Researcher: A phenylalanine on a helix of Mms2, an E2 ubiquitin-conjugating protein from Coemansia, marks the site for this antibody Fv.
The target is: MYFVEPRNFVLLRELEQAEKGIGDGRCSYGLKTPDDVMMYRWDGTIFDPHHSSSENGFYALEIYCGDDYPKKPPTVSFTQPLRMPGLRDDMCTVDFSAIDGLKTWKASYGMAHVLKCLYNHIVKHKPRSLR
The starting design is: VH: EVQLVESGAEVKKPGSSVKVSCMASGGSFSDYYFSWVRQAPGQGLEWMGGIIPIYDFTNYAQKFQGRVTITADASTSTVYMELSSLRSEDTAVYYCARSIEADPTSPNWHILDVWGQGTTVTVSS VL: QSALTQPASLSGSPGQSITISCSGSSSGKRIYLGFSWYQQHPGKAPKLIIYDVSKRPSGVSDRLSGSKSGTTASLTISGLQAEDEADYYCSSISASRGLVFGGGTKLTVL

Here is the predicted structure of the unmutated complex.
């Protein structure tokens, strides 16, 4: 099934959702700078349910929505290295194939879905800080 | 050079509907964003919504959600705006406008380069 | 109650420069993407004069320039002439409101 909503309108809808807040407030995201009219670069936060390896009770993430988003998934990286299953060799970049709910990407998914899946993964796998 | 030609002025009773047409000539149609913008007498510009014909993709201003329907007919290069449940406050000039770029993935959908002449709709009781 | 605030009117003399402001008036969280300016003479459709903050379409005088600082866009018209007397509207994108126009500025050349 092809996707009929253009990328810019998908991201405007996600920006509206970010402005209103998502879910129970354990996750948030927002556009990194208002000068980014293509809406490529976003920031994310995830509440640390273990109160263990995060600096301020949250994990900070960088989210990149490329030209083929949402047909293709975003790139997501933690801003600090973590020891946790599902990260690539840099210990920051999320390997979507290792995350429940992200293994098969759907164009209907958004940044809120990604953050929710990552929150659940963090609950299961209690990240450890690296330096 | 592309031109947008709108249908003629309309006088309507409260509670009825109006459908304004906007025909594009002299340029490409299907992958441009077409917007409807109205202006009440002595007032500013107010965006109502728009369409990308090739995708049949519409978006509407929240104020008009449920009352406005925007459609397109690629065979005639024409965009339509229908506003229902008319009230005296809907008395305005209704403009159609086309985006500066034909790339529907472009952030520039909101930049309205070509404008129709406007259609006066009068709602009188 | 426009989301973009413009002065309602401004005036200037021939040869002067004038600047029209356009400010986002949100509660601090609303983001405005891309700014454009339209000129409208009485009885006429709006005409695009500035897009992407500072770009001019073909055929628009270089006396018109645009800029932005934070959430405030500005249109500057240098060397005012009688034909500059018109209404001016800024526009931008808000995620919650879509395409937004400012309330408009009536420019009088005295």
């Amino acid at each position: 099934m092809y996707f009929v909503e253009p990328r810019n309108f998908v991201l405007l809808r996600e920006l509206e959702q970010a402005e209103k807040g998502i879910g129970d407030g354990r996750c948030s995201y927002g556009l990194k700078t208002p000068d980014d009219v293509m809406m490529y670069r976003w920031d994310g936060t995830i509440f640390d349910p273990h109160h263990s390896s995060s600096e301020n009770g949250f994990y900070a993430l960088e989210i990149y929505c490329g030209d083929d988003y949402p047909k293709k998934p975003p790139t997501v990286s933690f801003t600090q290295p973590l020891r946790m299953p599902g990260l690539r060799d840099d210990m920051c970049t999320v390997d979507f194939s290792a995350i429940d709910g992200l293994k098969t990407w759907k164009a209907s998914y958004g940044m809120a879905h990604v953050l929710k899946c990552l929150y659940n993964h963090i609950v299961k796998h209690k990240p450890r800080s690296l330096r | 050079e592309v031109q947008l030609v709108e249908s003629g002025a309309e006088v309507k009773k409260p509670g009825s509907s109006v459908k304004v047409s906007c025909m594009a000539s002299g340029g490409s149609f299907s992958d441009y964003y077409f917007s409807w913008v109205r202006q009440a007498p002595g007032q500013g510009l107010e965006w109502m919504g728009g369409i990308i014909p090739i995708y049949d993709f519409t978006n509407y201003a929240q104020k008009f959600q449920g009352r406005v329907t925007i459609t397109a007919d690629a065979s005639t290069s024409t965009v339509y705006m229908e506003l229902s449940s008319l009230r005296s406050e809907d008395t305005a000039v209704y403009y159609c406008a086309r985006s500066i770029e034909a790339d529907p993935t472009s952030p520039n959908w909101h930049i309205l380069d070509v404008w129709g002449q406007g259609t006066t709709v009068t709602v009188s009781s | 109650q426009s989301a973009l605030t413009q002065p309602a009117s401004l005036s200037g003399s021939p040869g002067q420069s004038i600047t029209i402001s356009c400010s986002g008036s949100s509660s601090g969280k609303r983001i405005y993407l891309g700014f454009s300016w339209y000129q409208q003479h009485p009885g006429k459709a709006p005409k695009l004069i500035i897009y992407d903050v500072s770009k001019r379409p073909s055929g628009v005088s270089d006396r018109l320039s645009g800029s932005k600082s934070g959430t405030t866009a500005s249109l500057t018209i240098s060397g005012l002439q009688a034909e500059d007397e018109a209404d001016y509207y800024c526009s931008s994108i808000s995620a919650s409101r879509g395409l937004v126009f400012g309330g408009g500025t009536k420019l009088t050349v005295l």

Modeller: All structures and binding effects here are computed, not measured. Numbering is sequential along each chain; H: and L: mark the heavy and light chains, and target residues have no prefix. That phenylalanine, F9, starts out surrounded by H:Y33, H:F57, H:N59 and H:W109.

Researcher: Is the H:P104Q + L:A95V variant a poorer binder than the starting design?

Modeller: Yes, it is predicted to be poorer. L:A95 in CDR-L3 rests against the helix at L15 and E16, while H:P104 in CDR-H3 grazes P6 and N8. Branched valine may crowd the helix, but the variant has no reliable pose to confirm that.

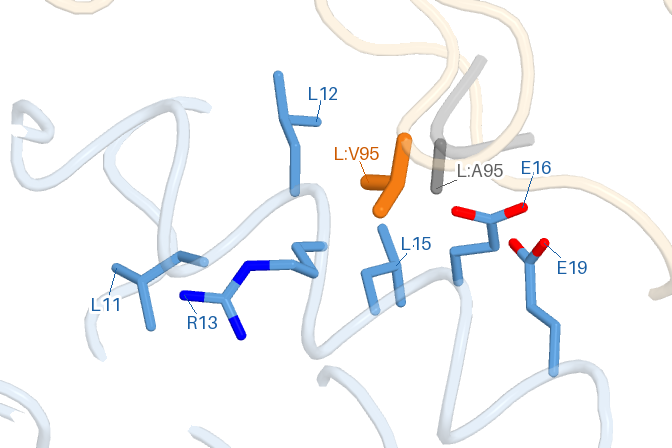
L:A95V is overlaid on the earlier pose near L12, L15 and E16, with the old side chain gray, the new orange and target residues blue. Dashes in these pictures mark polar contacts in a single prediction; the description keeps to bonds found in a majority of the models.

Researcher: Would swapping the incumbent for L:K29S + L:A95N improve our hit?

Modeller: No, a large setback is predicted. L:K29 in CDR-L1 only skims E19, and the variant cannot be placed confidently. Asparagine may be too large and polar beside L15, though losing a positive charge near E19 could also matter.

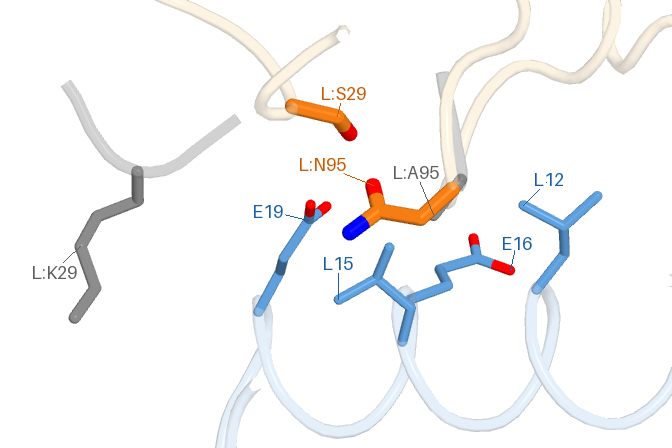
L:K29S + L:A95N is overlaid on the earlier pose beside L12, L15, E16 and E19.

Researcher: Is binding preserved, improved or reduced following H:D56L + L:Y32F?

Modeller: Improved, in the prediction, so this becomes the incumbent. H:D56 in CDR-H2 has no lasting contact, whereas leucine packs against M1, plausibly because a nonpolar side chain suits methionine. L:32 in CDR-L1 brushes P34 with or without its hydroxyl. The contacts point to the leucine, but neither substitution is tested alone.

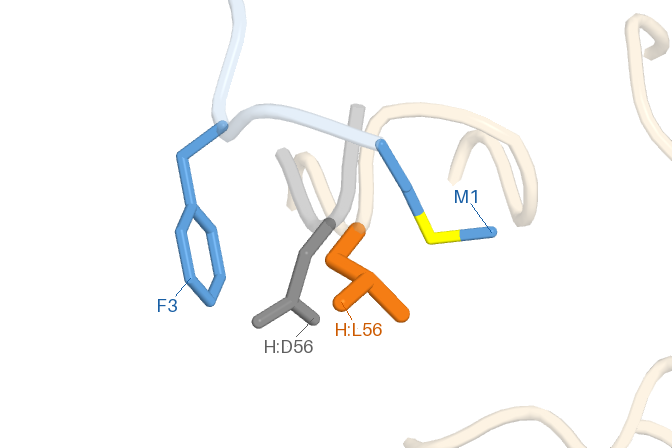
H:D56L is shown with M1 and F3.

Researcher: Is H:I52R + H:S106N a poorer binder than the new incumbent?

Modeller: Yes, far poorer, as modelled. H:I52 in CDR-H2 lies at the edge of P6 and F9, and H:S106 in CDR-H3 has a backbone-mediated hydrogen bond with N8. No dependable pose emerges, though a long, charged arginine seems ill suited to those nonpolar rings.

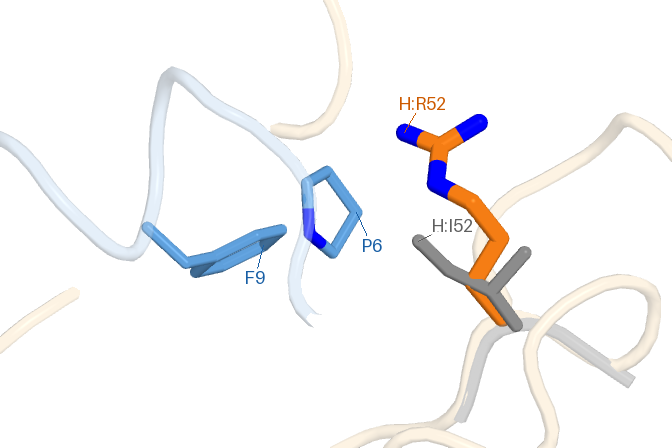
H:I52R is overlaid on the earlier pose near P6 and F9.

Researcher: Would moving to H:L56G + H:S106V improve our hit?

Modeller: No, it is a predicted setback. Glycine gives up the M1 packing, and valine loses the bond to N8. The pose shifts, and L:L33 leaves P34. Either substitution could be responsible.

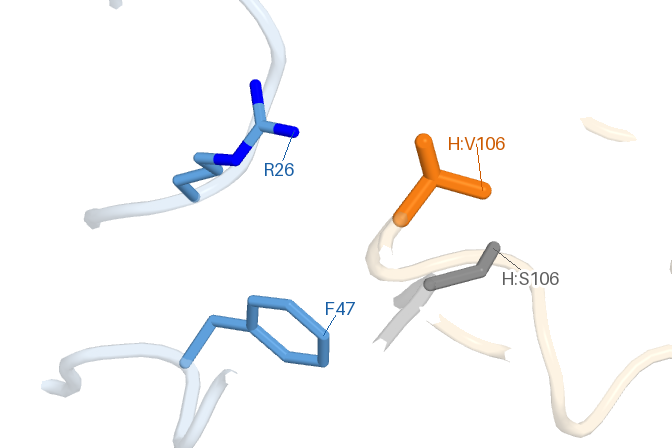
H:S106V is shown with R26 and F47, with the old binder superimposed on the new pose.

Researcher: Does H:Y33S + L:R30S preserve, improve or reduce binding?

Modeller: It reduces predicted binding. H:Y33 in CDR-H1 lies against F9, which serine does not reach, while L:30 in CDR-L1 stays marginal to E19. H:N59 picks up F9, but H:W109 loses L12. Removing the ring may loosen the aromatic cluster on the helix.

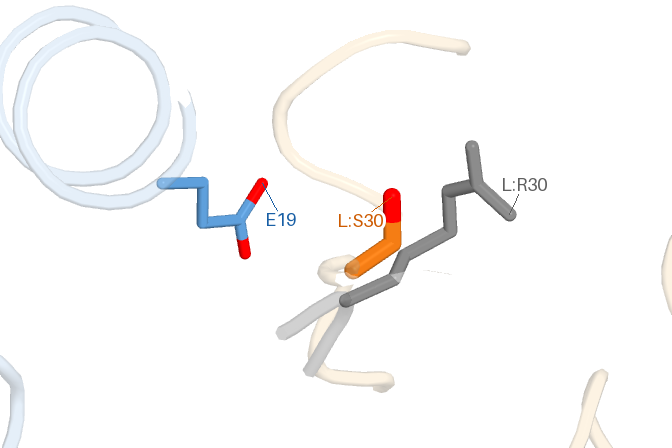
L:R30S is shown beside E19.

Researcher: Is the H:T105P + H:P107V variant a poorer binder than the incumbent?

Modeller: No, it is predicted to be better, and both CDR-H3 substitutions carry forward. H:T105 merely brushes P6 and N8, whereas proline packs against R7 and D67 and forms a backbone-to-backbone hydrogen bond with R7. H:107 trades V37 and M38 for P6 packing and a backbone-mediated bond to N8. H:S106 loses its own N8 bond but now bonds to R7 and rests on N8 and M38, while H:Y33 eases off F9. Relocating the proline probably reshapes the loop to fit this stretch.

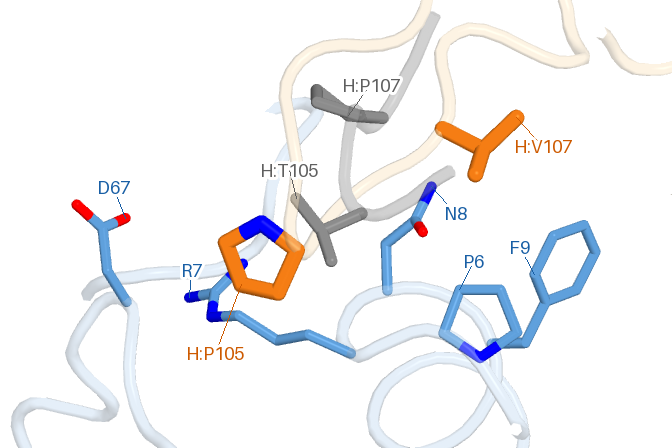
H:T105P + H:P107V is shown with P6, R7, N8, F9 and D67, with the old binder superimposed on the new pose.

Researcher: Would replacing that incumbent with H:F57I + L:D52T be an improvement?

Modeller: No, the prediction is a severe setback. H:F57 in CDR-H2 covers E5, P6 and F9, and L:D52 in CDR-L2 grazes V37. Neither replacement holds a contact, and the Fv adopts a different pose. The flat ring may be an anchor that isoleucine cannot imitate.

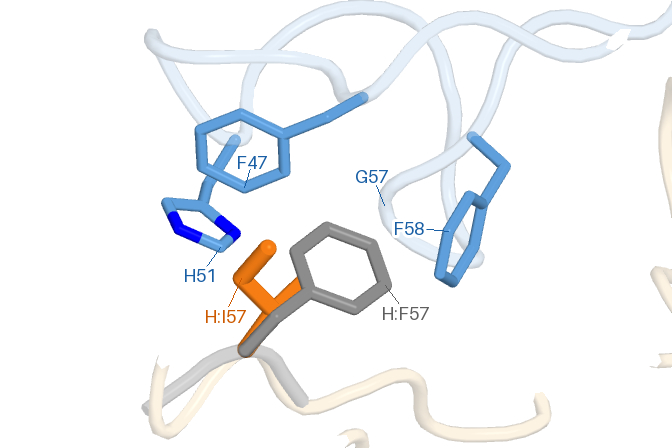
H:F57I is shown with F47, H51, G57 and F58, with the old binder superimposed on the new pose.

Researcher: Is binding preserved, improved or reduced after H:I54V + H:P105I?

Modeller: Greatly reduced, by prediction. H:54 in CDR-H2 goes from no stable contact to skimming M1. Isoleucine at H:105 still packs and bonds with R7, but exchanges D67 for M38. H:S106 reverts from bonding R7 to N8, and H:V107 leaves P6. Despite added packing on F3 and F9, the loop seems to miss proline's rigidity.

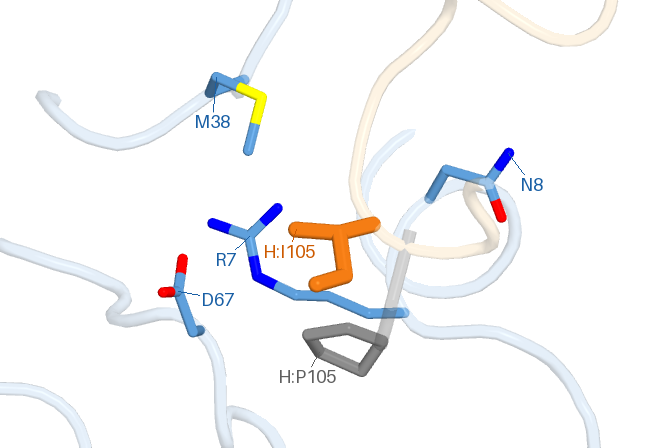
H:P105I is shown with R7, N8, M38 and D67, with the old binder superimposed on the new pose.

Researcher: Is H:W109A + L:G34F a poorer binder than the incumbent?

Modeller: Yes, it is expected to be much poorer. H:W109 in CDR-H3 spans F9 and L12; alanine keeps only F9. L:G34 in CDR-L1 hardly meets V37, while phenylalanine packs against D36, V37 and M39. Other helix contacts appear too, but H:P105 loses its R7 and D67 packing and H:S106 its R7 bond. The gains apparently cannot offset those losses.

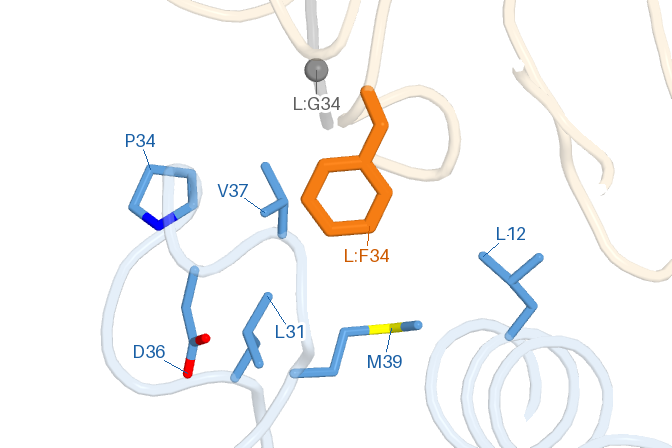
L:G34F is shown among L31, P34, D36, V37 and M39.

Researcher: Would switching to H:Y33V + H:W109D improve our hit?

Modeller: No, it is a major computed setback, with no trustworthy pose. H:Y33 is by now peripheral to F9, so suspicion falls on putting a charged aspartate where tryptophan covers the nonpolar F9 and L12.

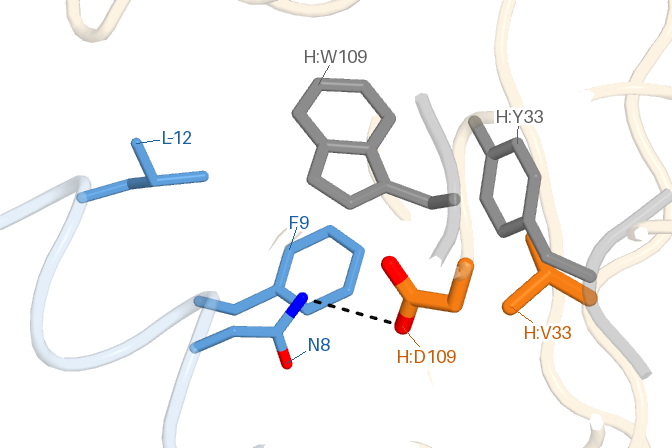
H:Y33V + H:W109D is shown with N8, F9 and L12.

Researcher: Does H:N59L + H:V107Y leave binding preserved, improved or reduced?

Modeller: Sharply reduced, as modelled. H:59 in CDR-H2 goes from grazing F9 to packing against it. Tyrosine at H:107 also reaches F9, but abandons P6 and the N8 bond. H:S106 loses its hold on R7 and N8, and H:H110 leaves V37, suggesting that the bulky ring displaces the loop.

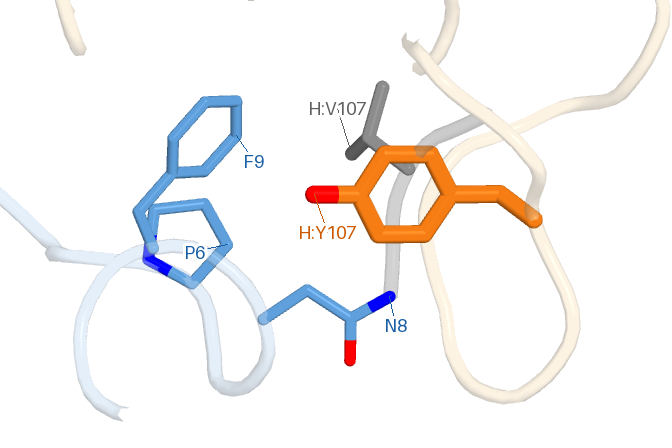
H:V107Y is shown with P6, N8 and F9.

Researcher: Is H:I52V + L:A95R a poorer binder than the incumbent?

Modeller: Yes, far poorer in the prediction. L:A95 nestles against L12, L15 and E16, whereas arginine only brushes E19. H:52 loses its light touch on P6 and F9. The pose shifts, breaking CDR-H3 contacts with R7, M38 and D67. As in the earlier rounds at L:95, limited room is a plausible cause.

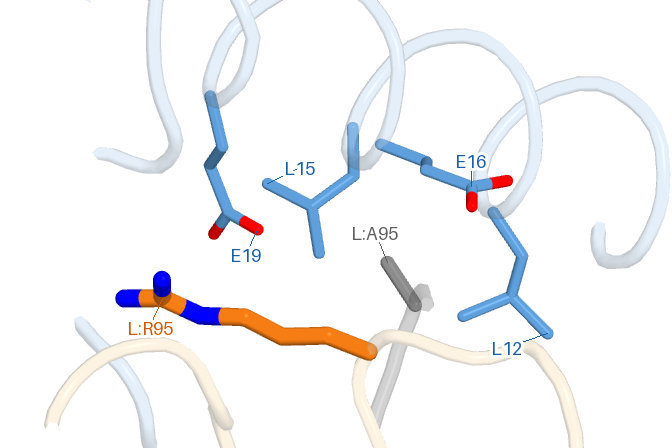
L:A95R is shown with L12, L15, E16 and E19.

Researcher: Would trading the incumbent for H:P105Y + L:S96R improve our hit?

Modeller: No, a large setback is expected. Tyrosine loses R7 and scarcely reaches D67, and H:S106 lets go of R7, N8 and M38. L:S96 in CDR-L3 packs against E16, but arginine, despite its complementary charge, only skims E16 and K20. Losing proline may again unsettle the loop.

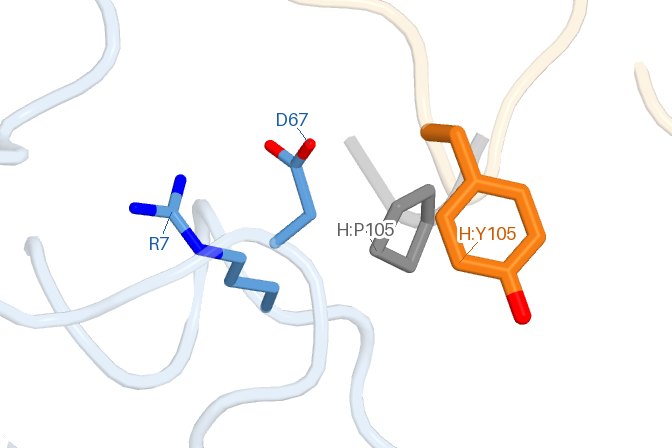
H:P105Y is shown with R7 and D67.

Researcher: Is binding preserved, improved or reduced following L:R30K + L:L33I?

Modeller: Reduced, according to the prediction. L:30 stays at the fringe of E19. In the same loop, isoleucine at L:33 keeps M39 but exchanges P34 for the target's L31 and V37. H:H110 loses V37, and H:S106 its R7 bond and N8 packing, so the altered branching may disturb CDR-H3.

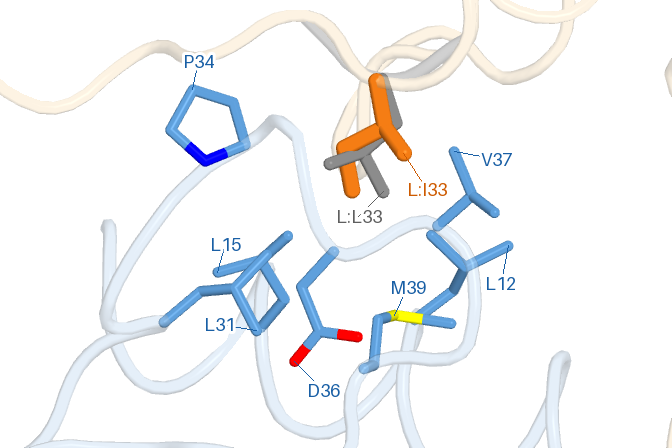
L:L33I is shown with the target's L31, P34, V37 and M39.

Researcher: Which design is best overall?

Modeller: The one carrying H:D56L + H:T105P + H:P107V + L:Y32F, predicted to bind far better than the start. Its interface is confidently modelled, with H:L56 now against F3.
Its sequence is: VH: EVQLVESGAEVKKPGSSVKVSCMASGGSFSDYYFSWVRQAPGQGLEWMGGIIPIYLFTNYAQKFQGRVTITADASTSTVYMELSSLRSEDTAVYYCARSIEADPPSVNWHILDVWGQGTTVTVSS VL: QSALTQPASLSGSPGQSITISCSGSSSGKRIFLGFSWYQQHPGKAPKLIIYDVSKRPSGVSDRLSGSKSGTTASLTISGLQAEDEADYYCSSISASRGLVFGGGTKLTVL

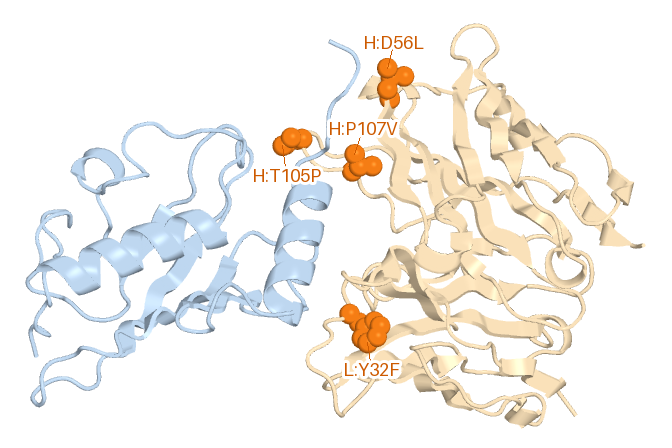
The final complex shows the target in pale blue and the binder in pale orange, with side chains changed from the start as orange spheres.

Researcher: What does this target want from a binder?

Modeller: Every round pairs substitutions, so preferences at single positions are inferences. The predictions favor aromatic rings at H:57 and H:109 over P6, F9 and L12, and a nonpolar side chain at H:56 near the target's N-terminus. They favor proline, serine and valine at H:105 to H:107, hydrogen-bonded along R7 and N8. On the light chain, they favor a small alanine at L:95 against the helix and leucine at L:33 on P34 and M39. The hydrogen bonds from H:Y55 to V4 and L:I31 to E19, and the L:K68 salt bridge with D35, belong to the interface but go untested.

The predictions argue against enlarging L:95, placing charge beside F9, and gaining extra packing at the expense of the CDR-H3 fit on R7 and N8.